The target is a putative bacterial transcriptional regulator of the Crp/Fnr family.

Target sequence: MRGLKTILSKHPLFKGLDKRYLQLIVDCASDVHFNSGDLIFREGEEADQFYIIREGRVALEVVLVPGREPIIIQVIGEGDVLGWSWLFPPYRWHFDARAVAPTQAIALDGKFLRTKCEKDHHLGYELMKRFANIIEKRLRAMRLQNPDMYAIHA

Starting minibinder sequence: SKFSELIEDYQAFPGALESLRELLSKNNLKEAKTFAKIFLAALGVDEEVYEKFEEYVDELIEEEEEE

Predicted starting complex, target first:
């Protein structure tokens, strides 16, 4: 419990969050472990939890044709946030997430937090702002790495 | 606004993915390849992912031609 509070308070997603809100986040957080090959969540499932990777690697995958191998879209690691579909209707995952190495993560109860955000719009604003910033940075980094692939819609 | 644009891009992804799956399921492979270039570019996948997708579609084309 105390270890999670220290870790979460320093994470960019929660750094500087009001102490009352930080305690709420800590209260819905738990340590989880995934073995290499474990499926963390499936596309189309309800997005009820999200994760912060402490150690390991997770692949985001898409199955394009049933029965064939998935396409790996991205691999994320230490410090990265896994999953933000819990914030946006219809609150369902858009990708499969699979551990591709032994992975330690903090699981957060997104369904609980969503309910709290609906009742406390200051909390909702803070979390939405912080997740928007993370999403923007991830998309910008991808576009800068592959500029020729983005020219179609610029 | 910039925030609204990010939300719209993210929420458009499920529909785009289903369109690609529909093209693949109907063996519209030329159109699927063209559409996927736009889709994968929008996701920011690296060149290796894009090359694997092209190989994937080429394998589907070869399978159909051998029937």
């Amino acid at each position: 419990m105390r270890g999670l509070k220290t870790i979460l308070s320093k994470h960019p997603l929660f750094k500087g969050l009001d102490k009352r809100y930080l305690q709420l986040i800590v209260d819905c957080a738990s340590d989880v472990h995934f073995n290499s090959g474990d499926l963390i969540f499936r596309e189309g499932e309800e997005a009820d939890q999200f994760y912060i990777i402490r150690e390991g690697r997770v692949a985001l995958e898409v199955v394009l044709v049933p029965g064939r191998e998935p396409i790996i879209i991205q691999v994320i690691g230490e410090g990265d946030v896994l999953g933000w579909s819990w914030l946006f209707p219809p609150y369902r995952w858009h990708f499969d997430a699979r551990a591709v190495a032994p992975t330690q993560a903090i699981a957060l109860d997104g369904k609980f937090l969503r309910t709290k955000c609906e009742k406390d719009h200051h909390l909702g604003y803070e979390l939405m702002k912080r997740f928007a910033n993370i999403i923007e940075k991830r998309l910008r980094a991808m576009r800068l790495q592959n500029p020729d692939m983005y020219a179609i819609h610029a | 606004s910039k925030f609204s644009e990010l939300i719209e891009d993210y929420q458009a992804f499920p529909g785009a993915l289903e369109s690609l799956r529909e093209l693949l399921s109907k063996n519209n492979l030329k159109e699927a390849k063209t559409f996927a270039k736009i889709f994968l570019a929008a996701l920011g996948v690296d060149e290796e992912v894009y090359e694997k997708f092209e190989e994937y579609v080429d394998e589907l084309i070869e399978e159909e031609e051998e029937e």

All structures and binding outcomes here are computed predictions, not measurements.

## Mutant 1

Problem: The parent sequence, meaning the best binder so far, is initially the starting design, which has no reliable pose on the target. Could Leu17Asp + Lys37Gly, in its first and second helices, weaken the interaction?

Solution: Yes, it is predicted to. The mutant also lacks a dependable pose, so contacts offer no explanation.

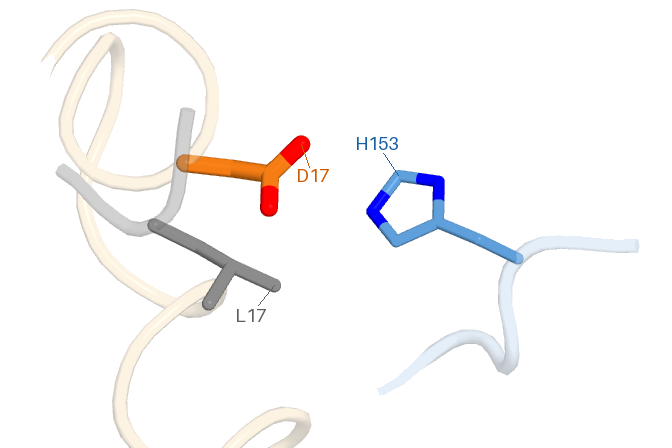
Leu17Asp near target His153, with the old binder overlaid on the new pose (old side chain gray, new orange, target residues blue). Here and below, any dashes link polar atoms that lie close in one sampled model; a bond that most other predictions lack is treated as absent in the text.

## Mutant 2

Problem: Binder Pro14, in the first helix, has no established contacts. Does Pro14Gln compromise binding?

Solution: Yes, predicted binding suffers. Neither version settles on the target, leaving the cause unclear.

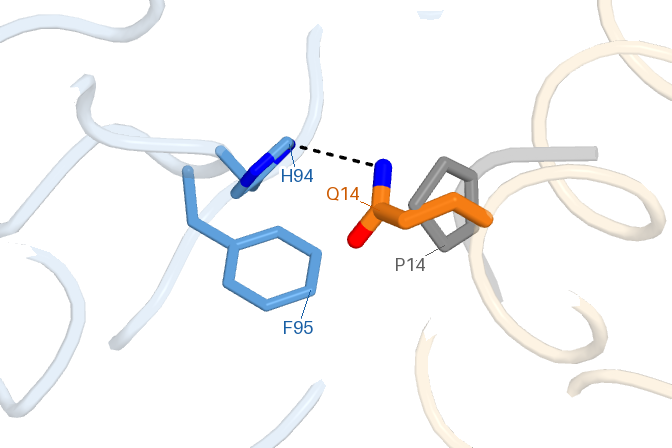
Pro14Gln near target His94 and Phe95, with the old binder overlaid on the new pose.

## Mutant 3

Problem: Binder Arg21 (first helix) and Leu60 (third helix) also lack established partners. Does Arg21Tyr + Leu60Asp outperform the parent sequence?

Solution: No, it is predicted to underperform. Its placement remains uncertain, and neither swap can be singled out.

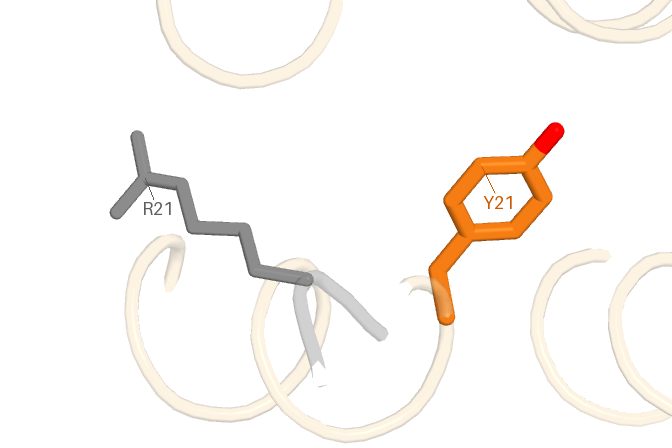
Arg21Tyr, with the old binder overlaid on the new pose and no target residue close enough to draw.

## Mutant 4

Problem: Binder Val49 lies in the third helix, with no known partner. Could Val49Leu weaken the interaction?

Solution: Unlikely; the prediction is that it strengthens it. A credible pose appears, with Leu49 against Ile73 on a target strand. Leucine's longer reach probably helps anchor the helix on this hydrophobic surface. The swap enters the parent sequence.

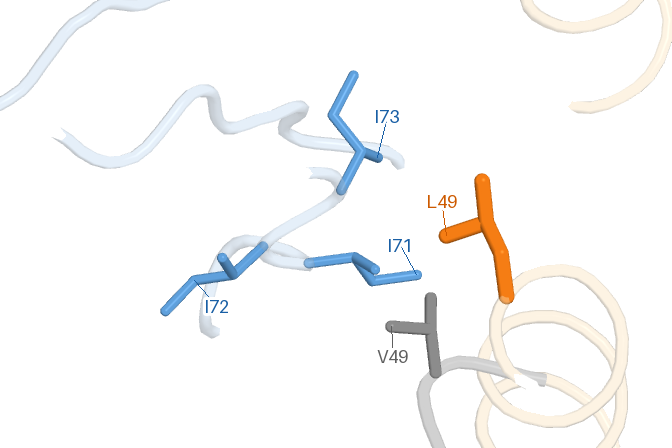
Val49Leu beside target Ile71, Ile72 and Ile73.

## Mutant 5

Problem: Binder Tyr10, in the first helix, rests against target Trp84 and His94 and hydrogen-bonds to Ser85. Does Tyr10Phe compromise binding?

Solution: Yes, modelled binding is compromised, and the pose becomes unreliable. Phenylalanine lacks the hydroxyl, so this parent sequence may depend on the bond to Ser85.

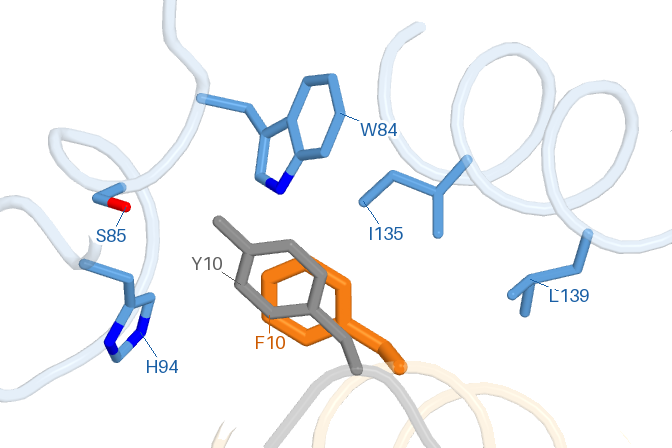
Tyr10Phe among target Trp84, Ser85, His94, Ile135 and Leu139.

## Mutant 6

Problem: Binder Asp9 forms a salt bridge with target Arg143, and Phe13 meets target Ile73 and Phe95. Binder Leu43 has no consistent partner, while loop residue Gly44 grazes target Met142, Arg143 and Met149. Does Asp9Ala + Phe13Val + Leu43Ile + Gly44Arg outperform the parent sequence?

Solution: No, it is predicted to fall far behind, with no dependable pose. Losing the salt bridge, removing an aromatic ring or crowding the loop could each contribute.

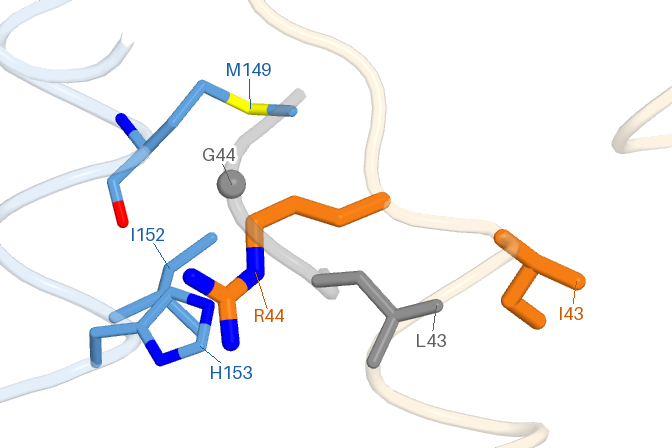
Gly44Arg and Leu43Ile near target Met149, Ile152 and His153, with the mutant overlaid on the earlier pose.

## Mutant 7

Problem: Binder Leu6, in the first helix, lies against Ala132, Ile135, Glu136 and Leu139 of a target helix. Could Leu6Phe weaken the interaction?

Solution: Yes, weaker binding is expected. The pose becomes uncertain, perhaps because a rigid ring is too bulky where the helices meet.

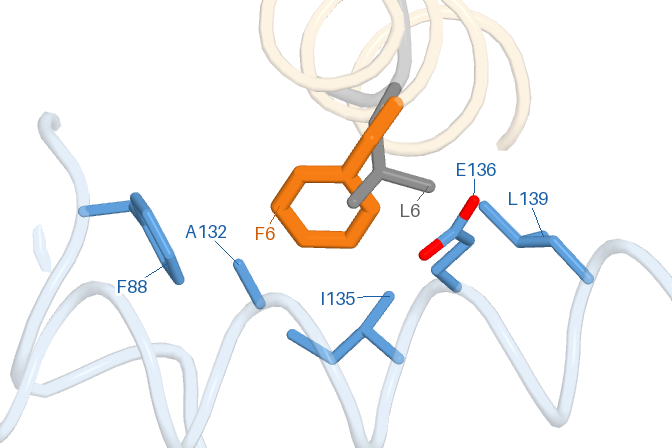
Leu6Phe beside target Phe88, Ala132, Ile135, Glu136 and Leu139.

## Mutant 8

Problem: Binder Pro14 now touches target His94. Binder Tyr56, in the third helix, contacts target Leu64, Val65 and Ile71 and hydrogen-bonds to the Val65 backbone. Does Pro14Gln + Tyr56Phe compromise binding?

Solution: It doesn't; predicted binding strengthens, and both swaps are kept. Gln14 still touches His94 and adds a hydrogen bond to its backbone. Phe56 gives up its hydrogen bond but retains the hydrophobic contacts and reaches target Arg68.

Elsewhere, binder Tyr10 loses its Ser85 bond and gains target Phe95 and Leu139, while binder Asp46 forms a backbone-to-backbone hydrogen bond with target Met142. The binder may be seated better overall. Pro14Gln fared worse alone in the starting design, so the gain may depend on context, and neither swap can claim it.

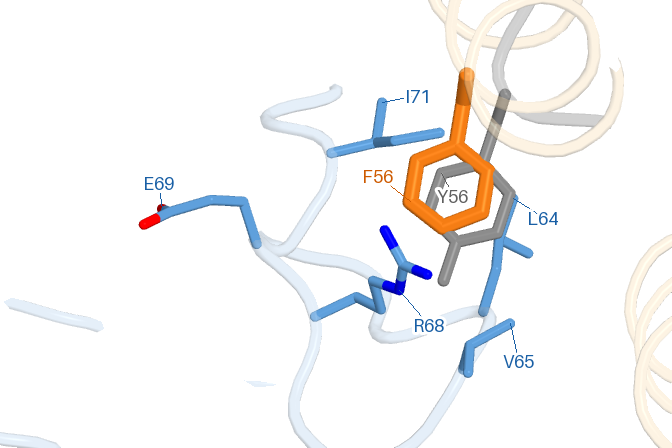
Tyr56Phe beside target Leu64, Val65, Arg68 and Ile71.

## Mutant 9

Problem: Binder Phe56 covers target Leu64, Val65, Arg68 and Ile71. Does Phe56His outperform the parent sequence?

Solution: No, it is predicted to do far worse, with no reliable pose. Histidine's smaller, polar ring probably suits this largely hydrophobic patch less than either phenylalanine or tyrosine.

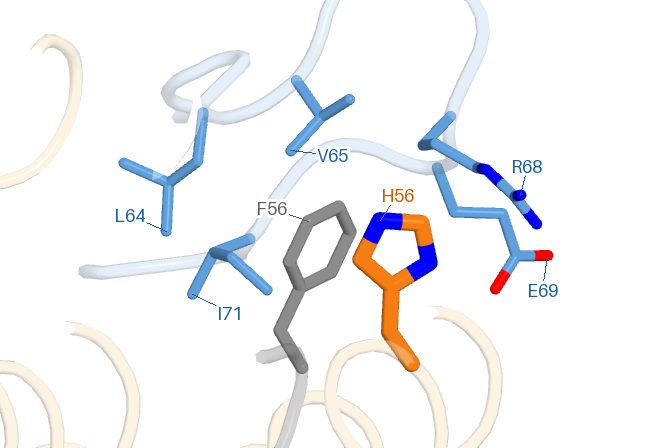
Phe56His beside target Leu64, Val65, Arg68 and Ile71.

## Mutant 10

Problem: Binder Leu60, in the third helix, leans on Arg68 in a target loop. Could Leu60Asn weaken the interaction?

Solution: Yes, the predicted loss is large, and the pose is no longer dependable. Leucine may cover the hydrocarbon part of arginine, which polar asparagine would do poorly.

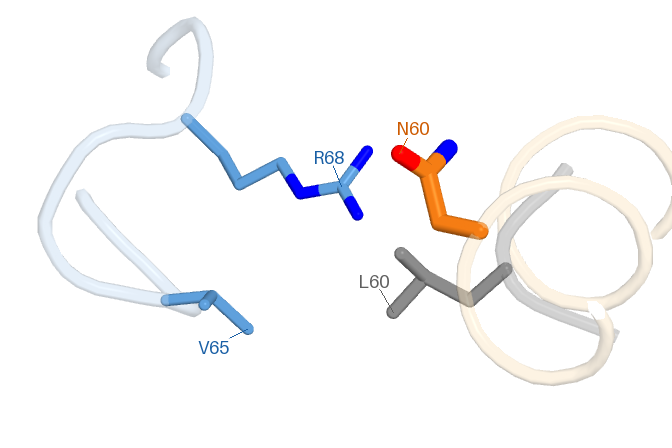
Leu60Asn near target Val65 and Arg68, with the mutant overlaid on the earlier pose.

## Mutant 11

Problem: Binder Leu60 remains against target Arg68. Does Leu60Phe compromise binding?

Solution: Yes, severely, according to the prediction, and no clear pose survives. Since polar and aromatic replacements both fare badly, leucine's shape probably matters along with its hydrophobicity.

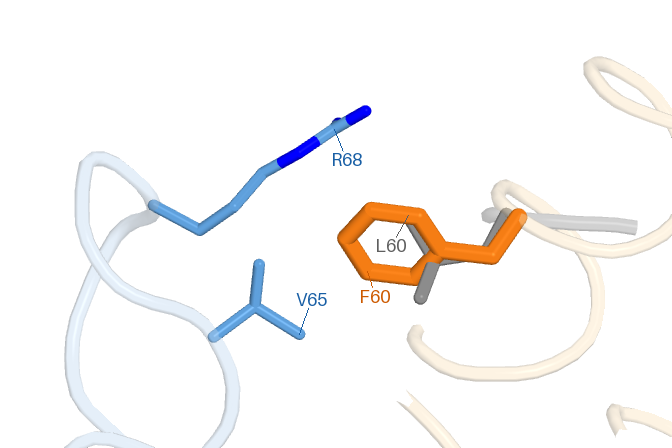
Leu60Phe near target Val65 and Arg68, with the mutant overlaid on the earlier pose.

## Mutant 12

Problem: Binder Glu63, late in the third helix, forms a salt bridge with target Arg68. Does Glu63Ser outperform the parent sequence?

Solution: No, it is expected to underperform by a wide margin. Ser63 only brushes Arg68. Short and uncharged, it cannot replace the bridge, which likely helps secure this end of the helix.

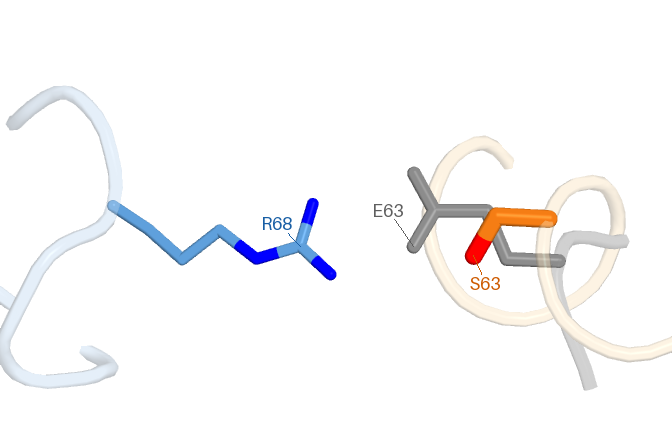
Glu63Ser beside target Arg68.

## Mutant 13

Problem: Binder Phe3, early in the first helix, touches target Phe88, Met128 and Ala132. Could Phe3Leu weaken the interaction?

Solution: Unlikely; it should strengthen predicted binding, and the swap is kept. Leu3 retains Phe88 and Ala132 but loses Met128. The contacts alone do not explain the gain, though a smaller hydrophobic side chain may fit more easily.

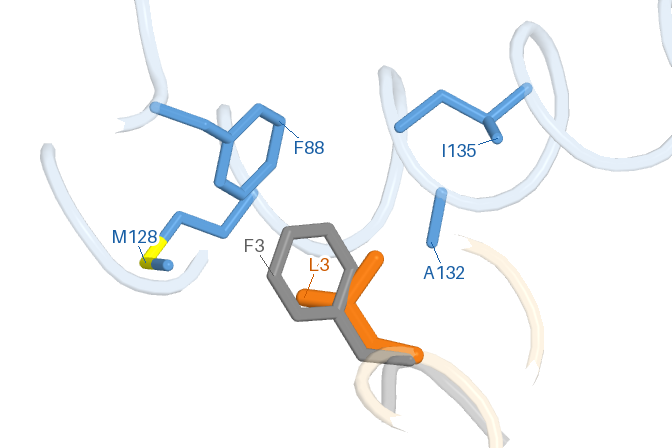
Phe3Leu beside target Phe88, Met128, Ala132 and Ile135.

## Mutant 14

Problem: Binder Asp46, in the loop before the third helix, makes a backbone-to-backbone hydrogen bond with target Met142. Does Asp46Ser compromise binding?

Solution: It doesn't; modelled binding improves, and the swap is carried forward. Ser46 preserves that bond, adds another to the Met142 backbone and touches target Arg143 and Gln145. Its small hydroxyl side chain can donate a hydrogen bond, unlike charged aspartate, which probably suits this close approach.

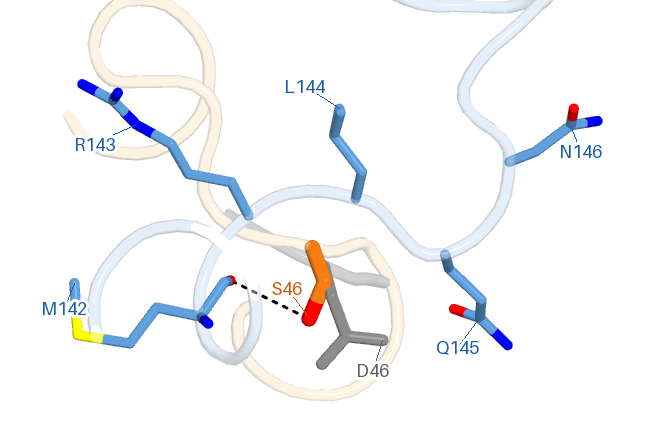
Asp46Ser beside target Met142, Arg143 and Gln145.

## Mutant 15

Problem: Binder Gly44, in the same loop, makes only glancing contact with target Arg143. Does Gly44Glu outperform the parent sequence?

Solution: No, predicted binding is far poorer. Glu44 merely skims target Arg143, Gln145 and Tyr150, forming no salt bridge, and binder Leu49 loses contact with target Met142. The loop may need glycine's small size or flexibility, which would also fit the result for mutant 6, with its Gly44Arg.

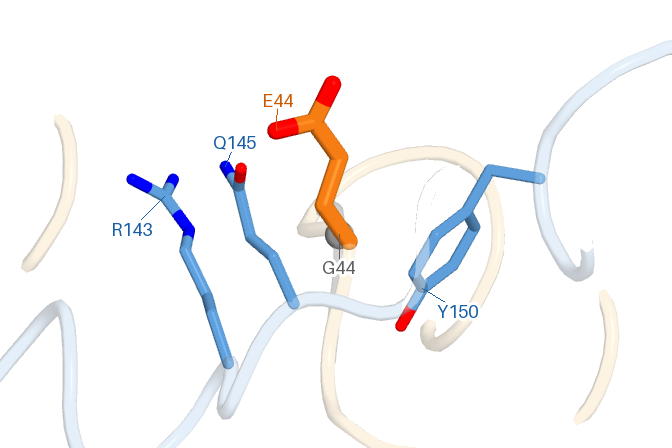
Gly44Glu near target Arg143, Gln145 and Tyr150.

## Mutant 16

Problem: Binder Asp9 touches target Leu139 and forms a salt bridge with Arg143. Binder Tyr10 sits among target Trp84, His94, Phe95, Ile135, Arg138 and Leu139. Binder Lys2 and Val57 have no lasting target contacts. Could Lys2Ser + Asp9Ala + Tyr10Phe + Val57Ile weaken the interaction?

Solution: Unlikely; a stronger interaction is predicted, and all these swaps are kept. Ala9 loses the bridge but stays against Leu139. Phe10 exchanges His94 for target Met142 and keeps its other neighbours. Ser2 and Ile57 still make no lasting contact.

Tyr10Phe fared worse earlier, but the Ser85 bond disappeared with mutant 8, so the hydroxyl may now be dispensable in this mostly hydrophobic pocket. No single swap can be credited.

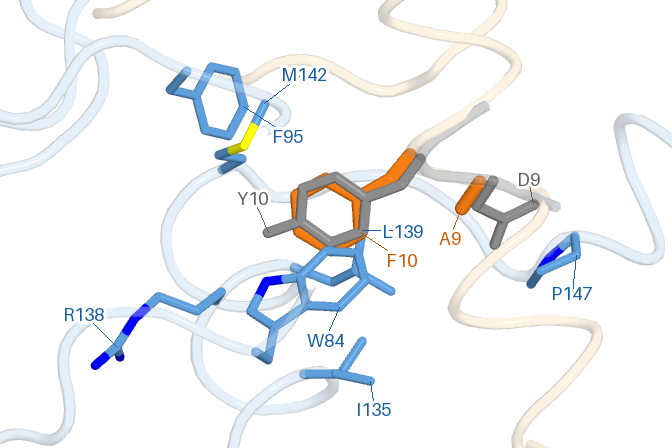
Tyr10Phe and Asp9Ala near target Trp84, Phe95, Ile135, Arg138, Leu139 and Met142.

## The resulting design

Mutant 16 is the best overall, with a confidently modelled interface and far better predicted binding than the start. It carries Lys2Ser + Phe3Leu + Asp9Ala + Tyr10Phe + Pro14Gln + Asp46Ser + Val49Leu + Tyr56Phe + Val57Ile.

Final sequence: SSLSELIEAFQAFQGALESLRELLSKNNLKEAKTFAKIFLAALGVSEELYEKFEEFIDELIEEEEEE

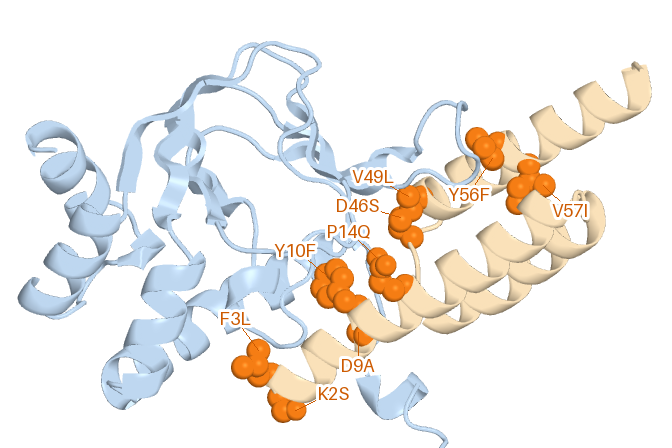
The final complex, with the target pale blue, the binder pale orange and side chains that differ from the start as orange spheres.

## What this target wants

The predictions favor well-fitted hydrophobic side chains on the binder's first and third helices. In the first, Leu3, Leu6 and Ile7 cover target Phe88, Ala132 and Ile135, while aromatic Phe10 and Phe13 engage the region around target Trp84, Phe95 and Met142. Binder Leu17, Leu20 and Leu24 extend onto target Val62, Leu64 and Val65. In the third helix, Leu49, Phe53 and Phe56 cover target Ile73, Ile71 and Leu64.

Polar contacts complete the modelled interface. Binder Glu63 and Arg21 form salt bridges with target Arg68 and Glu43, respectively. Binder Gln14 bonds to the backbone of target His94, and a small Ser46 lies against the backbone of target Met142.

The predictions also favor keeping binder Gly44 and Leu60. They argue against phenylalanine at binder positions 3, 6 and 60, histidine at 56, asparagine at 60, glutamate at 44 and removing the charge at 63. Swaps at positions 9, 10 and 14 appear in both better and worse mutants, so they need judging alongside the rest of the sequence.